Side chains at a strand edge: a minibinder for a Lactococcus peptidase domain

A phenylalanine set among isoleucines is the most distinctive residue of this site, a hydrophobic patch bordered by lysines and arginines. The target is a peptidase S24/S26A/S26B/S26C domain-containing protein from Lactococcus, and the binder has 63 residues. All structures and affinity comparisons here are computed, with no experiment behind them.

Target sequence: MMENEKEKTELRHIKISAIINASDEHEPDIKNEQVVGLEPLRGQELENGEYYFIKYQGKKMIRKIYFAENGLMLIRVNPKYPSEYYEFTEDKGKQLVVLAKINIHYKFNK

Starting binder: MSEKELEELLEEAKEVAKEVKEILELDSVKIEEIPGYPVRLKITDLSSNNEGIKAFIVEVEVN

A model of the two together, with the target as the first chain:
């Protein structure tokens, strides 16, 4: 058997495949310590009422997103946490960035 | 497992963590290997850049 392929550096692909949730903010939909999947946004538009991994106000977070008239409602589905309204803006320093779609039905196993 | 094989595994994990830190803009991380197939890394963000997120799961593939 040829072993020279074993010795060569292969192209390495890194996939950030999931997040471990660390809050009750989305209970009952997402439990504390639940693993949720990350699905890349291959140019797809946002879908009303879906969960997204976002960057907003300098922090990364999970939010359920609903469309609003001139912005987005950022929802934490546990009712003890307030909803947030993000108004669309041209100020890039204040823009919300959608990083990935969240799959709450992700099965973390083999 | 030989000391050389362990050294190579640790260096690979450090390089993966460096790439993940750049992609996710993390300052400080903890790296844990998750046994199984495919090989996975649990990368815990030790900075304050996340809200309600404990860690990221990373799969490494060779092509």
């Amino acid at each position: 058997m040829m072993e020279n392929e074993k010795e060569k550096t292969e192209l390495r692909h890194i996939k950030i495949s999931a997040i471990i949730n660390a809050s009750d903010e989305h209970e009952p939909d997402i439990k504390n310590e639940q693993v949720v999947g990350l699905e890349p946004l291959r140019g797809q538009e946002l879908e009303n009422g879906e969960y997204y991994f976002i960057k907003y106000q300098g922090k990364k977070m999970i939010r359920k997103i609903y469309f609003a008239e001139n912005g987005l409602m950022l929802i934490r589905v546990n009712p003890k946490y307030p909803s947030e309204y993000y108004e669309f803006t041209e100020d890039k320093g204040k823009q919300l960035v959608v990083l990935a779609k969240i799959n709450i039905h992700y099965k973390f196993n083999k | 497992m030989s000391e050389k094989e362990l050294e190579e595994l640790l260096e690979e994990a450090k390089e993966v963590a460096k790439e993940v830190k750049e992609i996710l803009e993390l300052d400080s991380v903890k790296i844990e290997e998750i046994p199984g197939y495919p090989v996975r890394l649990k990368i815990t963000d030790l900075s304050s850049n996340n809200e309600g997120i404990k860690a990221f799961i990373v799969e490494v593939e060779v092509n």

The binder's third strand pairs with the target's backbone between His13 and Ile20. Its helix lies over target Ile14 and Ile16, and the loop before that strand meets target Lys60. Each mutant is made from the reference, initially the starting binder. Only a mutant that outperforms it in silico replaces it; other mutations are dropped.

We begin with tyrosine in place of Ile23 in the helix, arginine in place of Val62 and threonine in place of Asn63 at the C-terminus. Predicted affinity is essentially unchanged. Tyr23 rests against target Ile16, which isoleucine only grazed, and Thr63 gains a backbone hydrogen bond to target Leu11. Binder Glu19, however, leaves target Ile14.

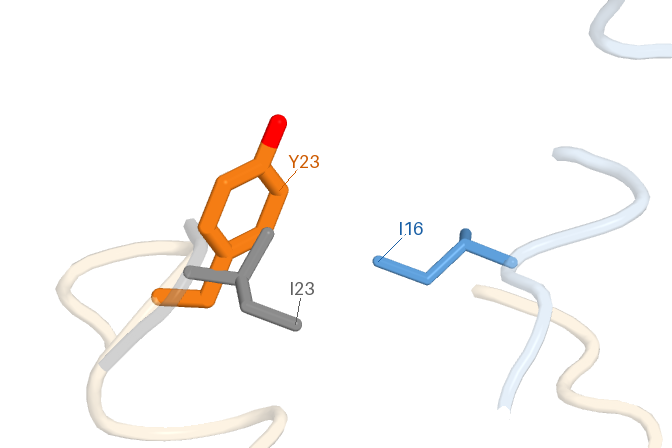
Tyrosine in place of Ile23 near target Ile16, with the old side chain gray, the new one orange and target residues blue. Each close-up shows one of several predicted models, with close polar atoms joined by dashes; the text goes by what most predictions agree on, which may be fewer bonds.

Next come leucine in place of Tyr37 in a loop, and leucine in place of Phe56 and alanine in place of Val62 in the third strand. The mutant underperforms in silico. Positions 37 and 62 hardly engage the target. Phe56 covered target Ile16, Ile19 and Phe53, whereas leucine misses Ile16, suggesting that this patch suits a broad ring.

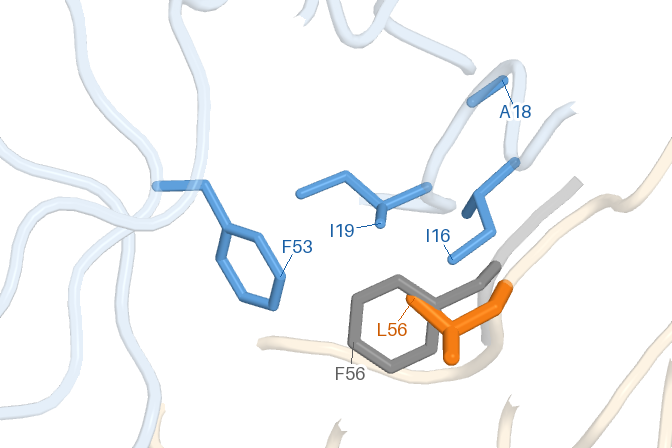
Leucine in place of Phe56, with target Ile16, Ile19 and Phe53.

With tyrosine in place of loop residue Glu51 and histidine in place of strand residue Glu61, predicted affinity holds level. Tyr51 gives up glutamate's salt bridge to target Arg63 and its backbone bond to Lys60. His61 adds side-chain contact with target His13, which may compensate.

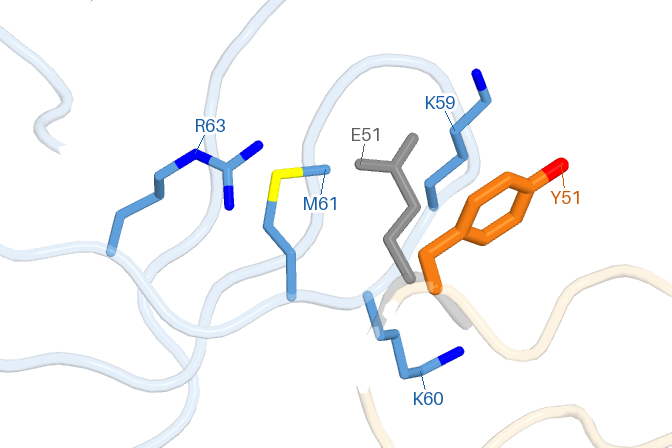
Tyrosine in place of Glu51, with target Lys59, Lys60, Met61 and Arg63.

Tryptophan in place of Glu61, together with lysine in place of Asn63, performs much like the reference in silico. The large ring spreads over target His13, Ile14 and Lys15, and Lys63 leans on that same histidine. Extra coverage at this end of the strand seems to add little.

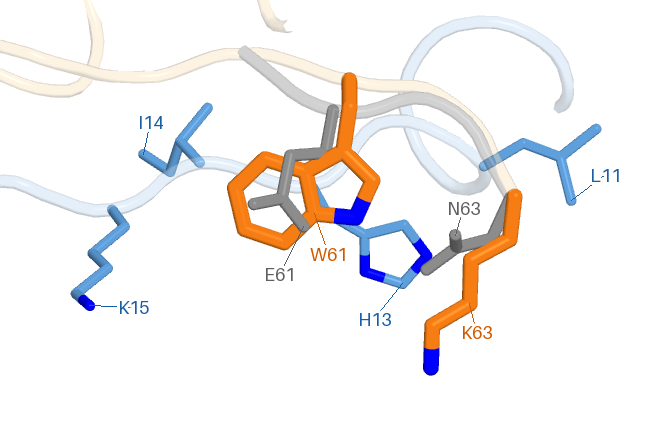
Tryptophan in place of Glu61 and lysine in place of Asn63, with target Leu11, His13, Ile14 and Lys15.

Now take tyrosine in place of Phe56 and serine in place of Glu61. Predicted affinity increases, and this mutant becomes the reference. Tyr56 keeps the ring against target Ile16, Ile19 and Phe53, and Ser61 keeps the backbone bond to target His13. Binder Leu24 and Ile53 now lie against target Lys60, but such similar contacts do not readily explain the gain.

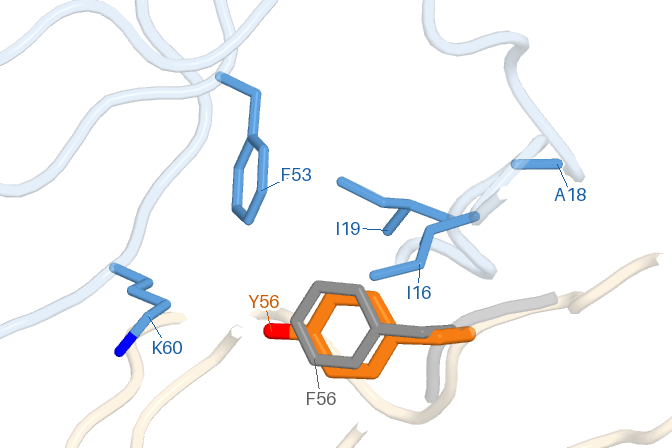
Tyrosine in place of Phe56, with target Ile16, Ile19, Phe53 and Lys60.

Alanine in place of Leu24, at the helix end, is paired with leucine in place of Glu51. Predicted affinity decreases sharply. Alanine cannot reach target Ile16 and Phe53 as leucine did. Leu51 loses salt bridges to target Arg63 and Arg76 and the backbone bond to Lys60. Since position 51 tolerated tyrosine, the shortened side chain at 24 is the likelier cause.

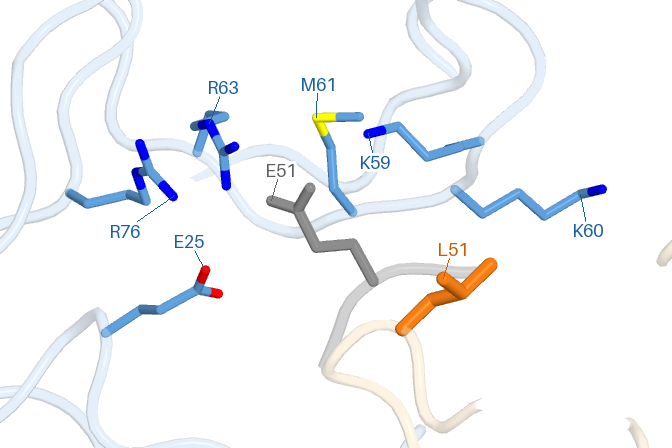
Leucine in place of Glu51, with target Glu25, Lys59, Lys60, Arg63 and Arg76.

Threonine in place of helix residue Val16, with isoleucine in place of Glu51, leaves predicted affinity about where it was. Threonine, shaped like valine, stays on target Ile14 and hydrogen-bonds to Arg12. Ile51 trades the salt bridges, and an unfavorable closeness to target Glu25, for contact with Lys59 and Met61. The charge at 51 appears dispensable here.

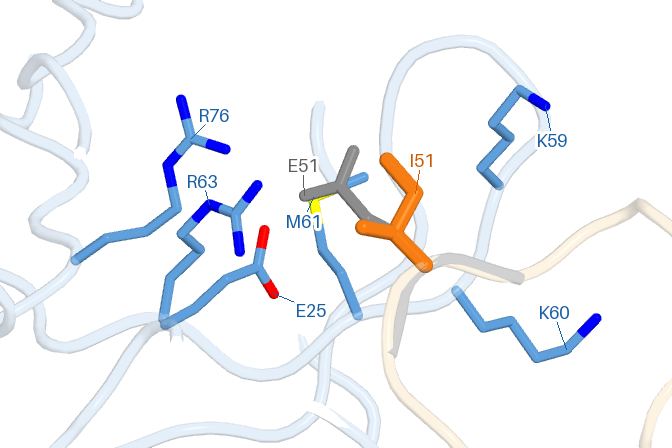
Isoleucine in place of Glu51, with target Glu25, Lys59, Lys60, Met61 and Arg63.

Consider methionine in place of Glu25 and aspartate in place of Asn49, both in loops, with phenylalanine in place of Ile57 in the third strand. The mutant outperforms in silico and is the new reference. The binder shifts, and Met25 exchanges a salt bridge with target Lys55 for hydrophobic contact with Leu99. Asp49 adds a salt bridge to target Lys60. Phe57 stays on target Ile20 and Phe108 but loses the bonds to Ser17. No mutation can be credited alone.

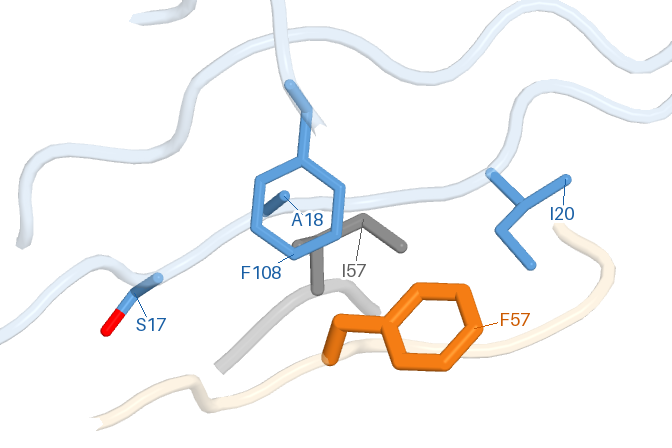
Phenylalanine in place of Ile57, with target Ser17, Ala18, Ile20 and Phe108.

With leucine in place of Glu12 in the helix and glutamate in place of Asp45 in the second strand, predicted affinity increases, and both are carried forward. Glu12 hydrogen-bonded to target His13; leucine instead lies along Arg12, whose long carbon chain suits a nonpolar neighbor. Glu45 preserves the salt bridge to target Lys60. The binder moves again, bringing its Val16 onto target Ile14 and Ile16, a seating that may underlie the gain.

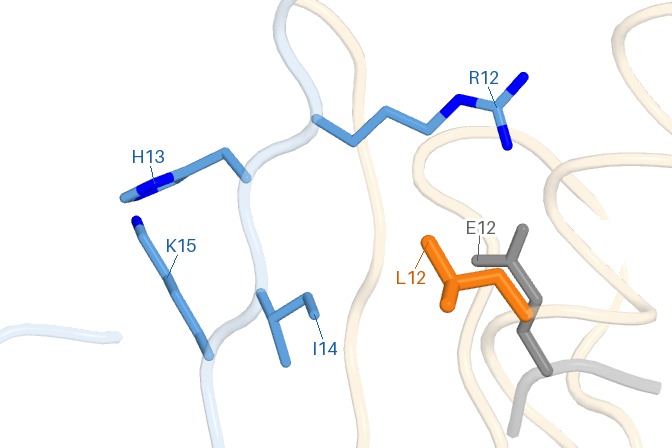
Leucine in place of Glu12, with target Arg12, His13, Ile14 and Lys15.

Leucine in place of Phe57 and tryptophan in place of Val58 alter adjacent third-strand positions. The mutant underperforms badly in silico. Position 57 changes backbone partner from target Ser17 to Ala18, and Trp58 presses on Ser17, where valine only brushed Lys15. Binder Val16 and Val20 leave target Ile16, so the strand's slip probably costs helix packing.

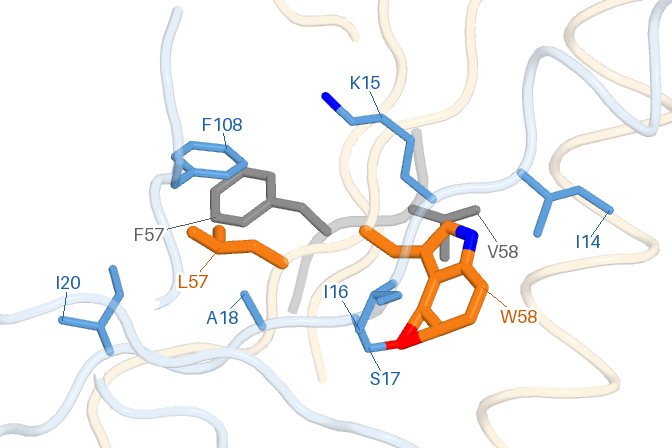
Leucine in place of Phe57 and tryptophan in place of Val58, with the target strand from Ile14 to Ile20.

Two loop mutations follow, phenylalanine in place of Leu26 and glutamate in place of Asp49. There is a large decrease in predicted affinity. Phe26 settles against target Lys60, and Glu49 retains the backbone bond to it. Neither looks harmful locally, but the helix loses contacts with target Arg12, Ile16 and Arg42, which may matter more.

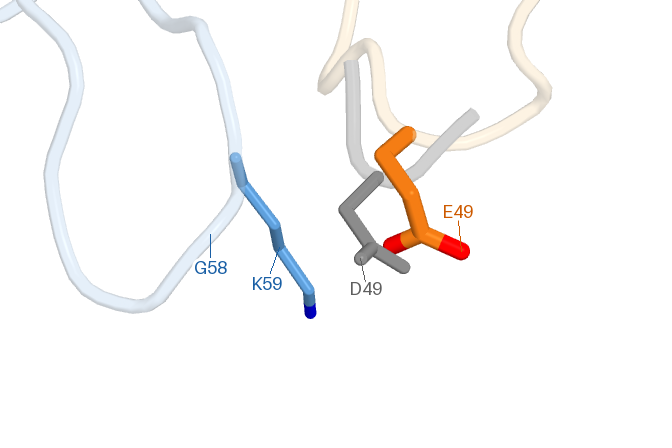
Glutamate in place of Asp49, with target Gly58 and Lys59.

For tryptophan in place of helix residue Glu19 and aspartate in place of Glu45, predicted affinity barely moves. Trp19 replaces a salt bridge to target Arg42 with packing on Ile16, Pro40 and Arg42. The shorter Asp45 loses its salt bridge to target Lys60. Added packing may offset the lost charge pairs.

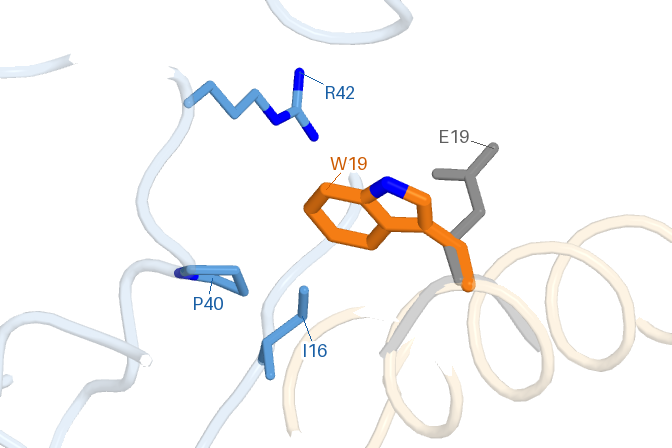
Tryptophan in place of Glu19, with target Ile16, Pro40 and Arg42.

Early in the helix, aspartate in place of Glu5 accompanies tyrosine in place of Leu9. Predicted affinity decreases. Position 5 has no lasting contact either way. Tyr9 stays on target Arg12 and hydrogen-bonds to Glu10, but binder Leu12 loses Arg12 and binder Glu19 loses its salt bridge. The ring may disturb how the helix sits.

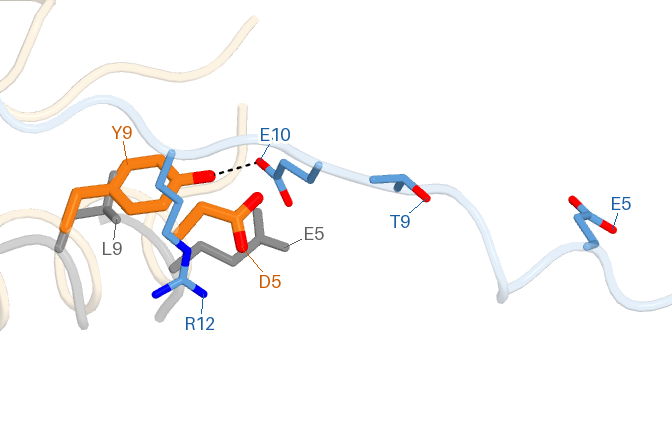
Tyrosine in place of Leu9 and aspartate in place of Glu5, with target Thr9, Glu10 and Arg12.

Another mutant has tryptophan in place of Val16, tryptophan in place of Arg40 in the second strand, and isoleucine in place of Asn50 in a loop. It underperforms by a wide margin in silico. Trp16 keeps target Ile14 and bonds to Ser17 but loses Ile16. Trp40 gains target Phe108, while Ile50 leaves target Phe53 for Lys60. The binder shifts, perhaps because tryptophan is too large for valine's space.

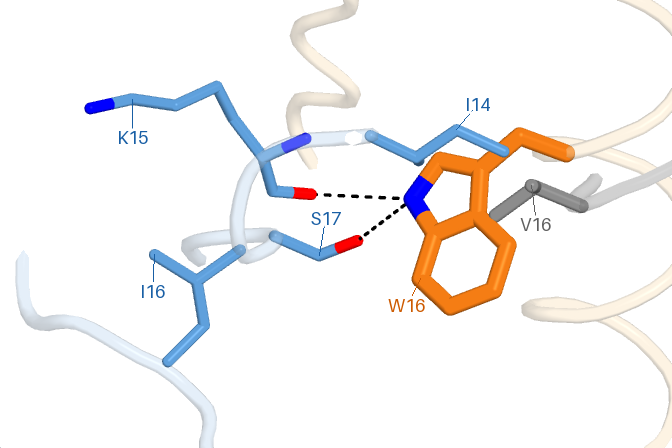
Tryptophan in place of Val16, with target Ile14, Lys15, Ile16 and Ser17.

With methionine in place of Arg40, valine in place of loop residue Ile53 and alanine in place of strand residue Val60, predicted affinity decreases steeply. Positions 40 and 60 remain marginal. Ile53 nestled among target Ala18, Leu38 and Phe53; valine keeps Phe53 but moves to Ile19 and Ile62. The smaller side chain may fail to hold the binder's position.

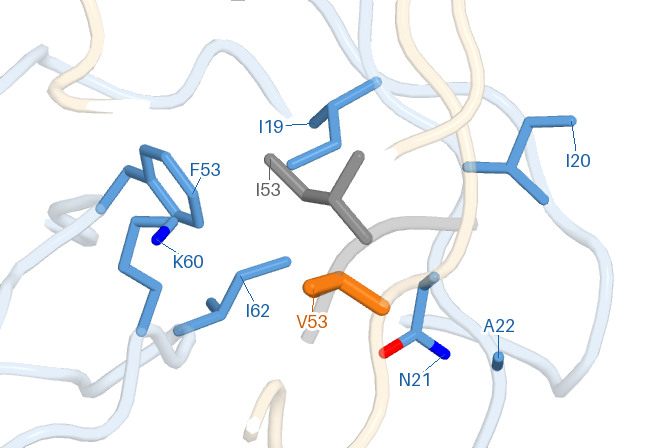
Valine in place of Ile53, with target Ile19, Phe53 and Ile62.

Phenylalanine in place of Leu9 and tyrosine in place of Leu12 put two rings on the helix. This mutant underperforms in silico. Both leucines touched target Arg12, but only Tyr12 does now, and the shifted helix loses its contacts with target Arg42. As with tyrosine, a ring at 9 seems less suitable than leucine.

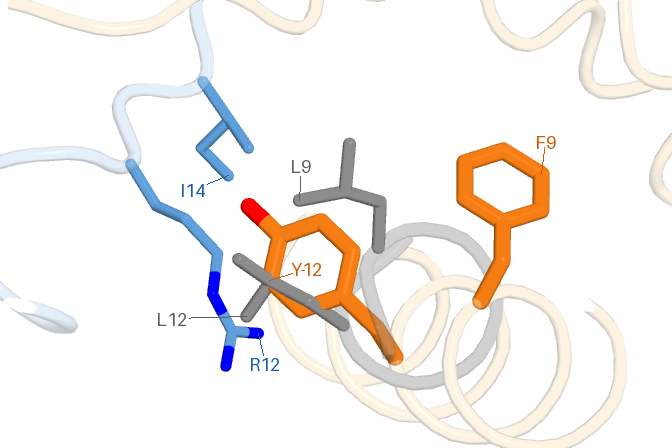
Tyrosine in place of Leu12 and phenylalanine in place of Leu9, with target Arg12 and Ile14 and the old binder laid onto the new pose.

Take isoleucine in place of Val16, tyrosine in place of Glu51 and alanine in place of strand residue Lys54. Predicted affinity decreases greatly. Binder Ile16 meets target Lys15 instead of Ile14 and Ile16, and Tyr51 loses a salt bridge to target Lys59. Ala54 forfeits the salt bridge to target Glu33, and its backbone partner slips from Ile19 to Ile20. Any of these could contribute.

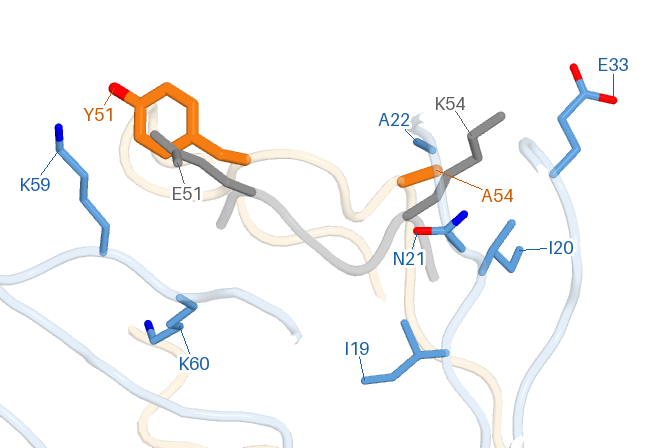
Tyrosine in place of Glu51 and alanine in place of Lys54, with target Ile19, Ile20, Glu33 and Lys59.

Aspartate in place of Met25 comes with methionine in place of Val62 and leucine in place of Asn63. The mutant underperforms in silico. Asp25 restores the salt bridge to target Lys55 but abandons Leu99. Met62 and Leu63 gain contacts from target Arg12 to Ile14, while the helix leaves Arg12 and Ile14, suggesting that the tail competes with it.

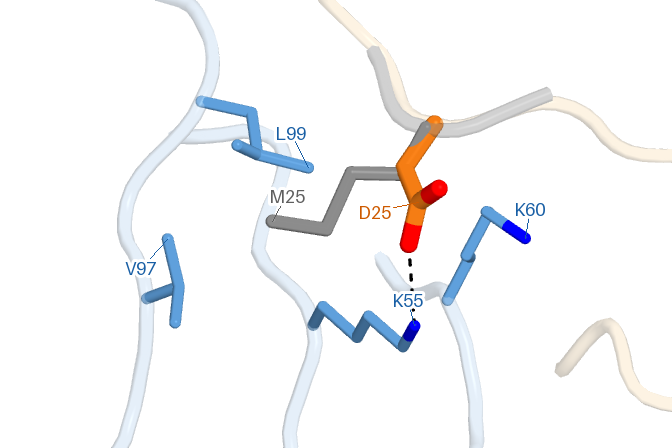
Aspartate in place of Met25, with target Lys55, Lys60, Val97 and Leu99.

The best design overall carries Leu12, Met25, Glu45, Asp49, Tyr56, Phe57 and Ser61. Its interface is confidently modelled, and its predicted affinity is far above that of the start.

Final binder: MSEKELEELLELAKEVAKEVKEILMLDSVKIEEIPGYPVRLKITELSSDNEGIKAYFVEVSVN

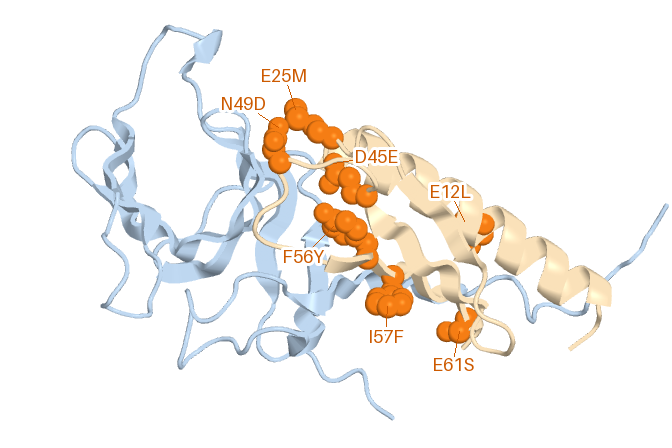
The final complex, with the target pale blue, the binder pale orange and side chains that differ from the start as orange spheres.

The predictions favor a binder strand paired with target His13, Lys15, Ser17 and Ile19, with these preferences inferred from combined mutations. Around target Leu38 and Phe53, they favor binder Ile53 and an aromatic ring at 56. They favor phenylalanine at 57 against target Ile19, and lysine at 54 opposite target Glu33. On the helix, they favor leucines at 9 and 12 along target Arg12, and a valine-sized residue at 16 over target Ile14 and Ile16. Binder Leu24 and Met25 cover target Leu99, while an acid at 45 meets target Lys60.

The predictions disfavor rings at binder positions 9 and 16, smaller side chains at 24 and 53, and changes that slide the strand pairing or unseat the helix. Added bulk at the C-terminus brings no predicted benefit.